A minibinder against a bacterial response regulator

A tyrosine sits on one of the target's helices, flanked by valines and an arginine, with a loop and an aromatic patch nearby. The target is a bacterial response regulator, possibly just one domain of it.

The target sequence is MERVSIRNLLIVEDNPGDVDLIIDSLREGAYEITVLADGHEAIEYLTCRALPGDGRLPDLILLDLNLPKLGGSEVLAEMAKSEELRMIPTVVLTSSDAERDVVQSYRLGANCYVRKPGDLRSYQAAVREIEQFWFSSASLP

Our 80-residue binder starts as SELSKEEKEYEKFLKKLYKVAKKEGVEHLPIIPKNEMMMEKYEKFLSTKLSEEARKEILEIAKELYEEYKKLLEELEKSQ

Modelled complex:
């Protein structure tokens, strides 16, 4: 009998509408979801859970760059300092398509950069493709 | 604030990847694998989505980006 574990998803996003849309696009009941609304909370959450014997790290992070207090690029930069944290698959999902933001995100360790689509259907499709790639039982924990 | 030489090389390959992905209808999910396991997973994923020709082109670009990422990771580790 195979063991089945609940996947941990961290969403770092300050817009409640975007959070609702992301969660609504995911398979129901499949994930333990943590939502943090700013970069400072995200850094604190990740560094505390990286300590030996503490809680589980996320299996995937969906990260907006436009966050209050500390931005998403600062979260990526902090994760890059830790061998354990930079291994966490991280998808930037954000409204910016500025070349600087794209290049900096990948340089800092992001695995994927997705500009938020402007229409509902495309947004849902983007989230489903992220889910399909990162949470397929055939390939990753 | 200005792009470095290494960042400009990333930009070049990212634009190539995005152009091919847009042509093939997958422009919302360009994925850059950061290790060998992810590269293998990406190849398998693309085989269900794309023609053989498009898959090869995207994988070639992804391999270039992965090699550049390994260089940047080495630089980060040296600065610690």
């Amino acid at each position: 009998m195979e063991r089945v574990s609940i996947r941990n998803l961290l969403i770092v996003e300050d817009n409640p509408g975007d959070v609702d849309l992301i969660i609504d696009s995911l398979r129901e009941g499949a994930y333990e979801i943590t939502v943090l609304a700013d970069g400072h909370e995200a850094i604190e959450y990740l560094t505390c859970r990286a300590l030996p014997g503490d809680g589980r790290l996320p299996d995937l992070i969906l990260l907006d760059l436009n966050l209050p207090k500390l931005g998403g690029s600062e979260v990526l930069a902090e994760m890059a300092k830790s061998e354990e944290l930079r291994m966490i698959p991280t998808v930037v999902l954000t409204s910016s398509d500025a070349e600087r933001d794209v290049v900096q995100s990948y340089r800092l360790g992001a695995n994927c950069y997705v500009r938020k689509p402007g229409d509902l259907r495309s947004y849902q499709a983007a989230v489903r493709e992220i889910e399909q790639f990162w949470f397929s039982s055939a390939s990753l924990p | 604030s200005e792009l470095s030489k290494e960042e400009k090389e990333y930009e070049k390959f990212l634009k190539k990847l995005y152009k091919v992905a847009k042509k093939e209808g997958v422009e919302h999910l360009p994925i850059i694998p950061k290790n060998e396991m992810m590269m293998e997973k990406y190849e398998k994923f693309l085989s269900t989505k794309l023609s053989e020709e498009a898959r090869k082109e995207i994988l070639e670009i992804a391999k270039e980006l992965y090699e550049e990422y390994k260089k940047l990771l080495e630089e980060l580790e040296k600065s610690q």

Every structure and binding effect here is computed, and none is measured. Each mutant is built on the best design so far and compared with it, and all swaps are in the binder.

We begin with p.Tyr10Ala, p.Lys15Arg, p.Leu72Met and p.Gln80Arg. Tyr10 has no lasting contact, Lys15 forms a salt bridge with target Glu99, and Leu72 and Gln80 graze target Arg107 and Lys81. The predicted call is little change in binding, so we keep the starting design. Arg15 preserves the bridge, as another positive side chain can, Met72 rests against Arg107, and Ala10 and Arg80 find no steady partner.

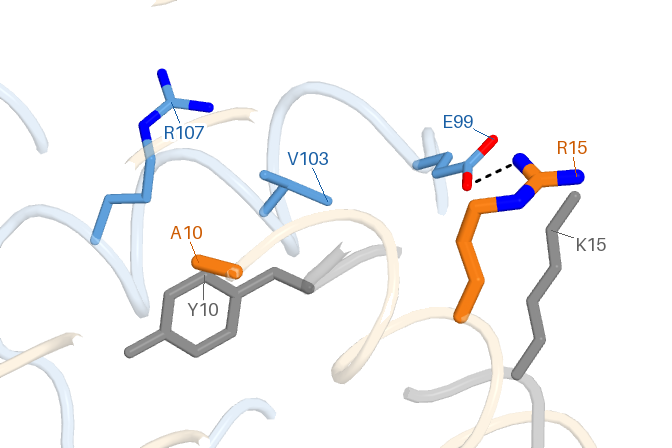
Swaps p.Lys15Arg and p.Tyr10Ala, with old side chains gray, new ones orange, and target Glu99, Val103 and Arg107 blue. In every panel, a dashed line is a polar contact in that particular model; the text counts only contacts that most of the models share.

Next come p.Lys15Ala, p.Ile31Thr and p.Leu72Val. Besides the Glu99 bridge and the light Arg107 contact, this involves loop residue Ile31, which lies against target Cys112, Phe133 and Trp134. The modelled binder appears to bind less tightly and cannot be placed reliably. Losing the bridge, or putting a hydroxyl into that greasy patch, could be responsible.

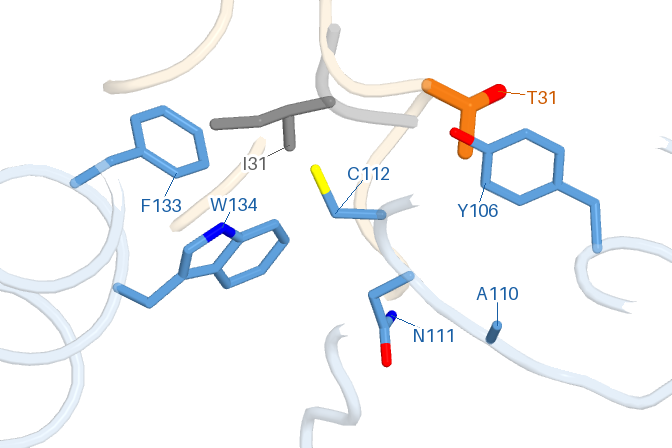
Swap p.Ile31Thr with target Cys112, Phe133 and Trp134.

Now take p.Glu11Asn, p.Leu29Asn, p.Lys34Val and p.Lys41Ile. Glu11 sits near the like charge of target Glu99, and Leu29 touches target Glu129 and Ile130. Lys34 and Lys41 hydrogen-bond to the target backbone at Tyr106 and Phe133. The computed verdict is destabilizing for binding, with the placement uncertain. Valine and isoleucine side chains cannot donate those bonds, which is one possible cause.

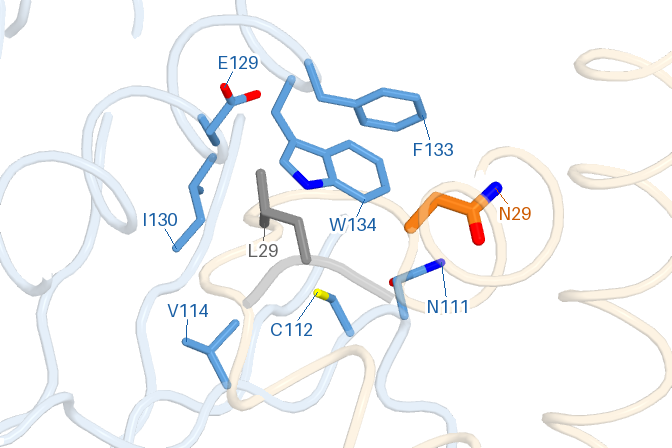
Swap p.Leu29Asn, overlaid on the earlier pose, with target Glu129 and Ile130.

Here is p.Ile32Val alone. Ile32 leans on target Tyr106 and pairs backbone to backbone with target Asn111. Predicted binding is about the same, and the swap is set aside. Valine keeps both contacts and adds a backbone hydrogen bond to Asn111, suggesting that isoleucine's extra carbon matters little.

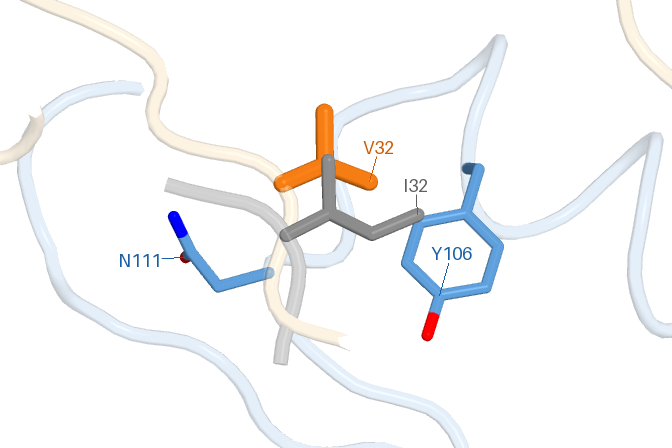
Swap p.Ile32Val with target Tyr106 and Asn111.

Consider p.Leu14Phe, p.Lys15Arg and p.Leu73Tyr. Leu14 nestles against target Val103 and Tyr106, Lys15 pairs with target Glu99, and Leu73 touches target Arg86. This mutant appears to bind less tightly in the model, which finds no dependable arrangement. Arg15 was tolerated earlier, so suspicion falls on the bulky rings.

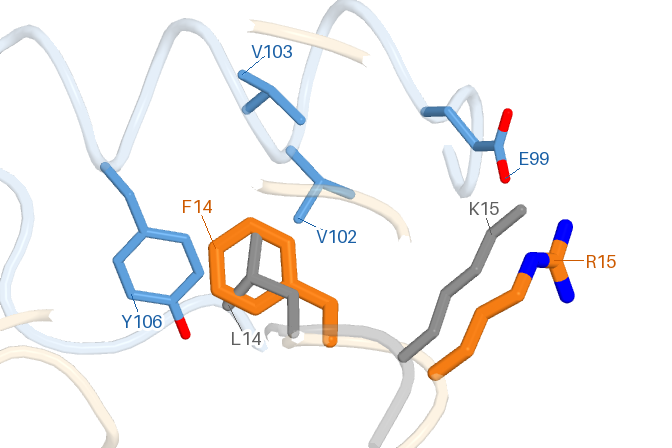
Swaps p.Leu14Phe and p.Lys15Arg, overlaid on the earlier pose, with target Glu99, Val103 and Tyr106.

With p.Leu14Val and p.Leu73Glu, we revisit the same leucines, one at target Val103 and Tyr106, the other at target Arg86. The predicted verdict is destabilizing, and the docking is unclear. Valine may be too short and suits helices less well, though Glu73 could share the blame.

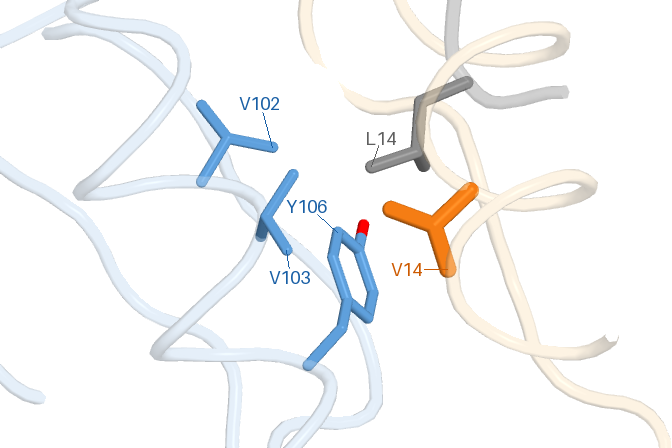
Swap p.Leu14Val with target Val102, Val103 and Tyr106.

We turn to p.Glu7Gln, p.Glu11Phe and p.Lys41Glu. Glu7 touches target Val103 and forms a salt bridge with target Arg107, Glu11 neighbors target Glu99, and Lys41 bonds to the backbone of target Phe133. The prediction is much reduced binding, with no trustworthy pose. Glutamine lacks the charge for the bridge, and glutamate cannot donate lysine's hydrogen bond, so both are plausible costs.

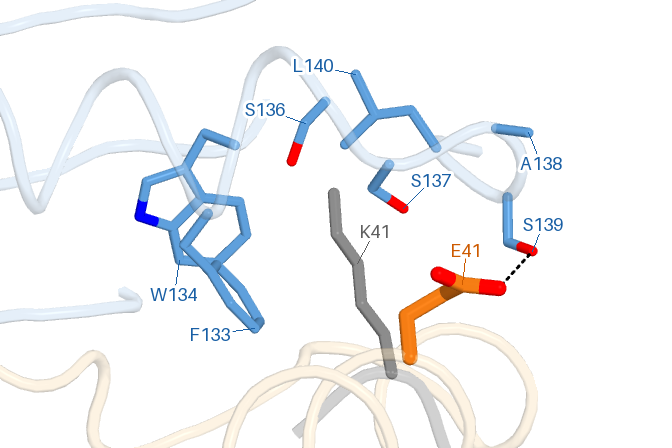
Swap p.Lys41Glu with target Phe133 and Trp134.

Then we have p.Glu11Pro and p.Leu14Phe, in the helix facing target Glu99, Val103 and Tyr106. The binder is expected to hold less tightly, and its position is unresolved. Proline tends to break helices, and phenylalanine may crowd the space leucine fills.

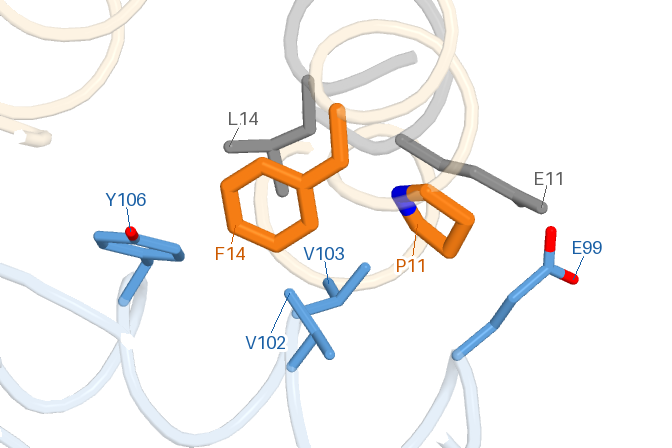
Swaps p.Leu14Phe and p.Glu11Pro, overlaid on the earlier pose, with target Glu99, Val103 and Tyr106.

Another mutant combines p.Glu7Asn, p.Glu11Thr, p.Tyr42Glu and p.Phe45Asp. The glutamates face target Arg107 and Glu99, while both rings lie against target Phe133. The computed verdict is strongly destabilizing, without a credible placement. Acids are probably poor partners for an aromatic surface, and Asn7 also gives up the charge that pairs with Arg107.

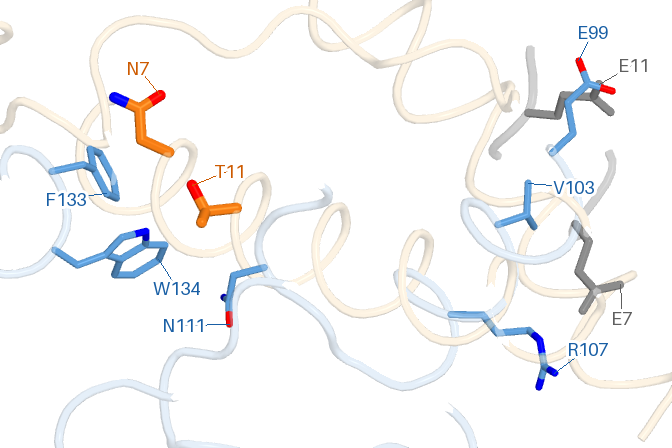
Swaps p.Glu7Asn and p.Glu11Thr, overlaid on the earlier pose, with target Glu99, Val103 and Arg107.

Now pair p.Glu11Ala with p.Ile32Val. Glu11 is the acid beside target Glu99, and Ile32 meets target Tyr106 and Asn111. The predicted call is greatly enhanced binding, making this the best design so far. Ala11 and binder Tyr10 settle against target Val103, and binder Leu3 reaches target Glu99 and Arg100, although binder Glu77 loses its bridge to target Arg86.

Val32 behaves as it did alone, when it was neutral, so alanine probably drives the gain. It removes a repulsion while being small and helix-friendly. Asparagine, phenylalanine, proline and threonine also removed the charge, but lack that combination and came with other swaps.

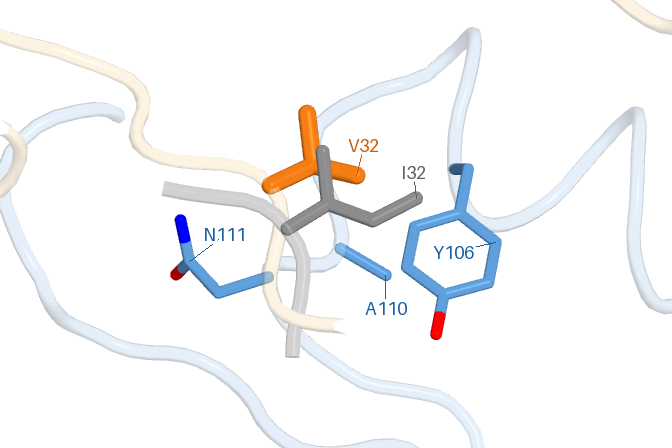
Swap p.Ile32Val with target Tyr106, Ala110 and Asn111.

On that background come p.Met37Phe, p.Tyr42Met and p.Leu73Val, whose old side chains touch target Pro141, Phe133 and Arg86, respectively. The modelled binder appears to bind more tightly, and we carry all three forward. Phe37 and Val73 keep their partners, while Met42 has none. Binder Lys34 and Tyr69 reach Arg86, Tyr69 also meets target Leu108, and binder Tyr18 loses a hydrogen bond to target Tyr106. Rings stack well on proline, but no swap can be credited individually.

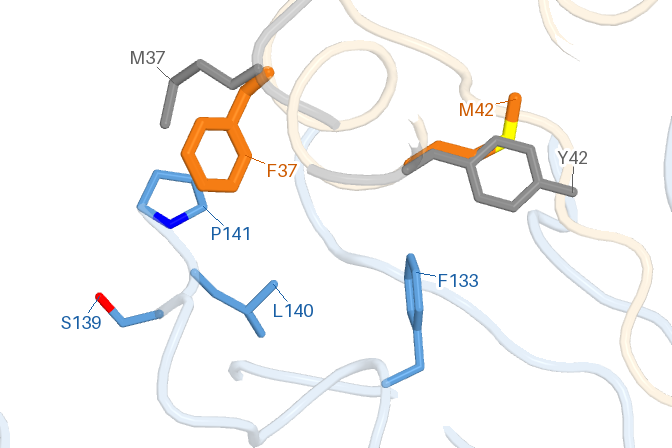
Swaps p.Met37Phe and p.Tyr42Met with target Phe133 and Pro141.

Next are p.Leu29Phe, p.Asn35Tyr, p.Phe37Met and p.Lys41Met. Leu29 now touches target Cys112, Val114 and Glu129, Asn35 meets target Met87, and Phe37 covers target Pro141. Lys41 still bonds to the target backbone at Phe133. The predicted verdict is strongly destabilizing, and the binder's location is uncertain. New rings may crowd the loop, and methionine cannot make lysine's bond.

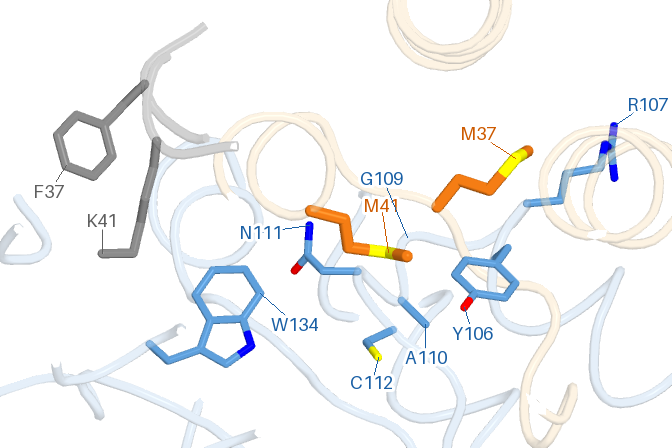
Swaps p.Lys41Met and p.Phe37Met, overlaid on the earlier pose, with target Tyr106, Asn111 and Trp134.

Take p.Glu6Met, p.Phe45Leu and p.Val73Ile, at positions touching target Arg107, Phe133 and Arg86, respectively. The prediction is sharply reduced binding, with no reliable complex. These swaps lose an acid near an arginine and a ring beside a ring, either of which might matter.

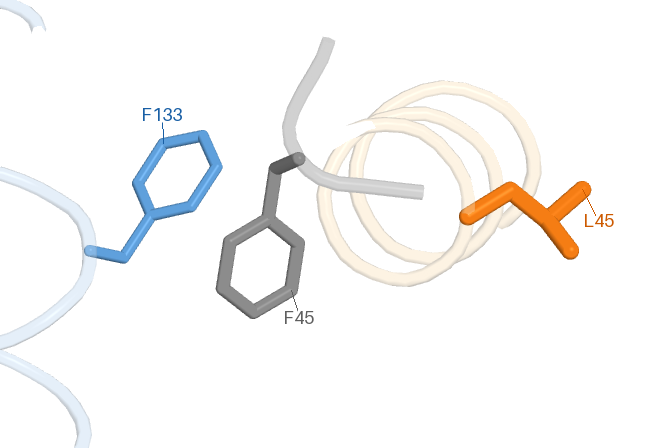
Swap p.Phe45Leu, overlaid on the earlier pose, with target Phe133.

Now consider p.Phe13Leu, p.Tyr18Phe, p.His28Arg and p.Glu77Lys. Phe13 has no regular partner, Tyr18 lies on target Val102 and Tyr106, His28 brushes target Glu129, and Glu77 again bridges to target Arg86. In the model this mutant appears to bind more tightly, and becomes the best design so far. Arg28 forms a salt bridge with Glu129, a plausible contributor given its reach and charge. Phe18 keeps its contacts, Leu13 has no steady ones, and Lys77 only skims target Lys81 and Arg86.

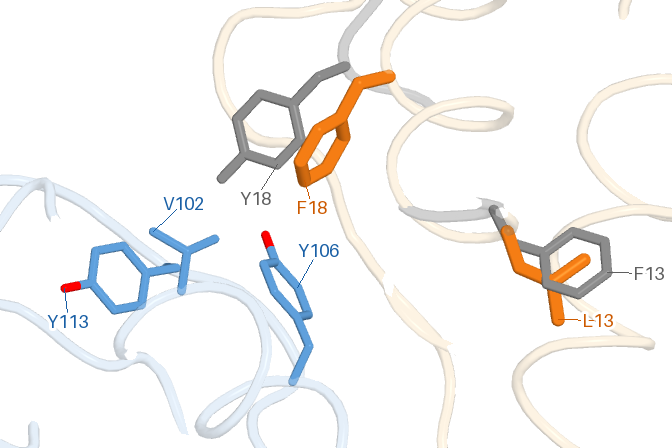
Swaps p.Tyr18Phe and p.Phe13Leu with target Val102, Tyr106 and Tyr113.

The swap p.Asn35Ile changes just a loop residue touching target Met87. The computed verdict is strongly destabilizing for binding. The binder adopts a different pose, in which Ile35 has no lasting contact. Asparagine may support a loop shape or polar interaction that branched, nonpolar isoleucine cannot.

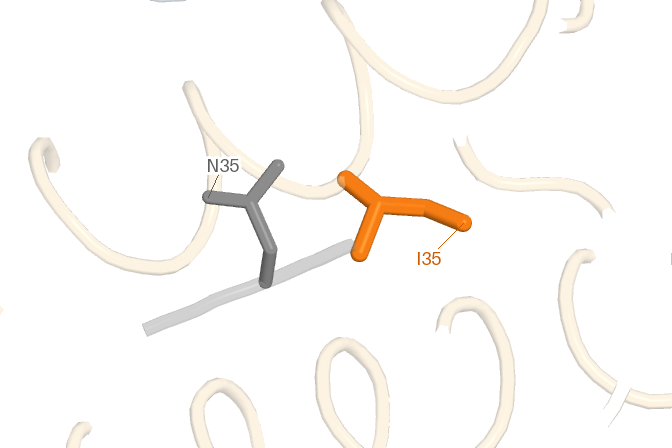
Swap p.Asn35Ile, with the two binders superimposed and no target residue near enough to draw.

We move to p.Ala62Leu, in the third helix, where alanine makes no steady target contact. The predicted call is enhanced binding, and we keep it. Leu62 also stays clear, while binder Glu7 gains contact with target Arg107 and binder Leu3 leaves target Glu99. These contacts do not explain the gain, which may come from within the binder's fold.

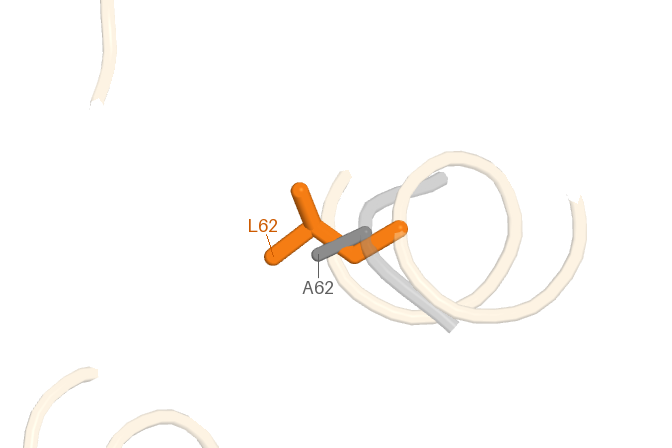
Swap p.Ala62Leu, with no target residue near enough to draw.

Here are p.Leu14Trp, p.Met42Leu and p.Gln80Met. Leu14 rests on target Val103 and Tyr106, Met42 has no steady partner, and Gln80 touches target Lys81. The modelled binder appears to bind far less tightly. Trp14 trades Val103 for target Val102, Leu42 stays away, and Met80 keeps Lys81. Binder Lys41 gains contacts at target Phe133 and Trp134, but binder Arg28 and Ile31 lose their close fit to target Glu129 and Cys112. The large ring may be shifting the interface.

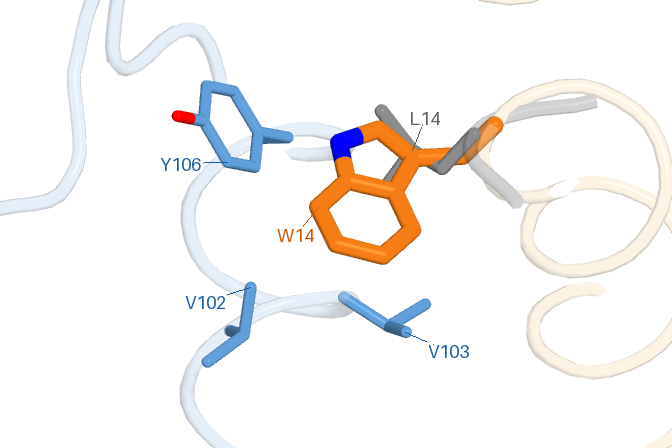
Swap p.Leu14Trp with target Val102, Val103 and Tyr106.

The best design overall is therefore the mutant that introduced p.Ala62Leu, predicted to bind far better than the start, with a confidently modelled interface. It also carries p.Glu11Ala, p.Phe13Leu, p.Tyr18Phe, p.His28Arg, p.Ile32Val, p.Met37Phe, p.Tyr42Met, p.Leu73Val and p.Glu77Lys.

Its sequence is SELSKEEKEYAKLLKKLFKVAKKEGVERLPIVPKNEFMMEKMEKFLSTKLSEEARKEILEILKELYEEYKKLVEELKKSQ

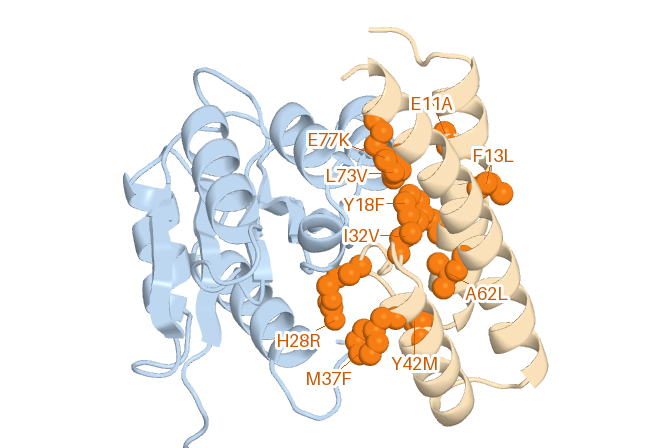
The final complex, with the target pale blue, the binder pale orange, and side chains that differ from the start as orange spheres.

So what does this target want? The predictions favor surrounding its Tyr106 and Val103 with nonpolar and aromatic side chains: binder Tyr10, a small Ala11, a medium-sized Leu14, and Phe18. In the binder's loop, they favor hydrophobic Ile31 against target Cys112, Phe133 and Trp134, valine or isoleucine at 32 for backbone pairing with target Asn111, and Lys34 bonding to the Tyr106 backbone. Binder Asn35 appears worth keeping, and it hydrogen-bonds to the backbone of target Arg86 in the final model.

Around that core, they favor complementary charges, with binder Glu7 near target Arg100 and Arg107, a positive residue at 15 for target Glu99, and Arg28 for target Glu129. Binder Phe37 covers target Pro141, while Tyr69 and Val73 meet target Arg86.

The clearest things to avoid in the binder are isoleucine at 35 and an acid at 11. The predictions also disfavor resizing Leu14, replacing Lys41 or Phe45, and making position 31 polar, though those lessons are less certain because the swaps always came in combination.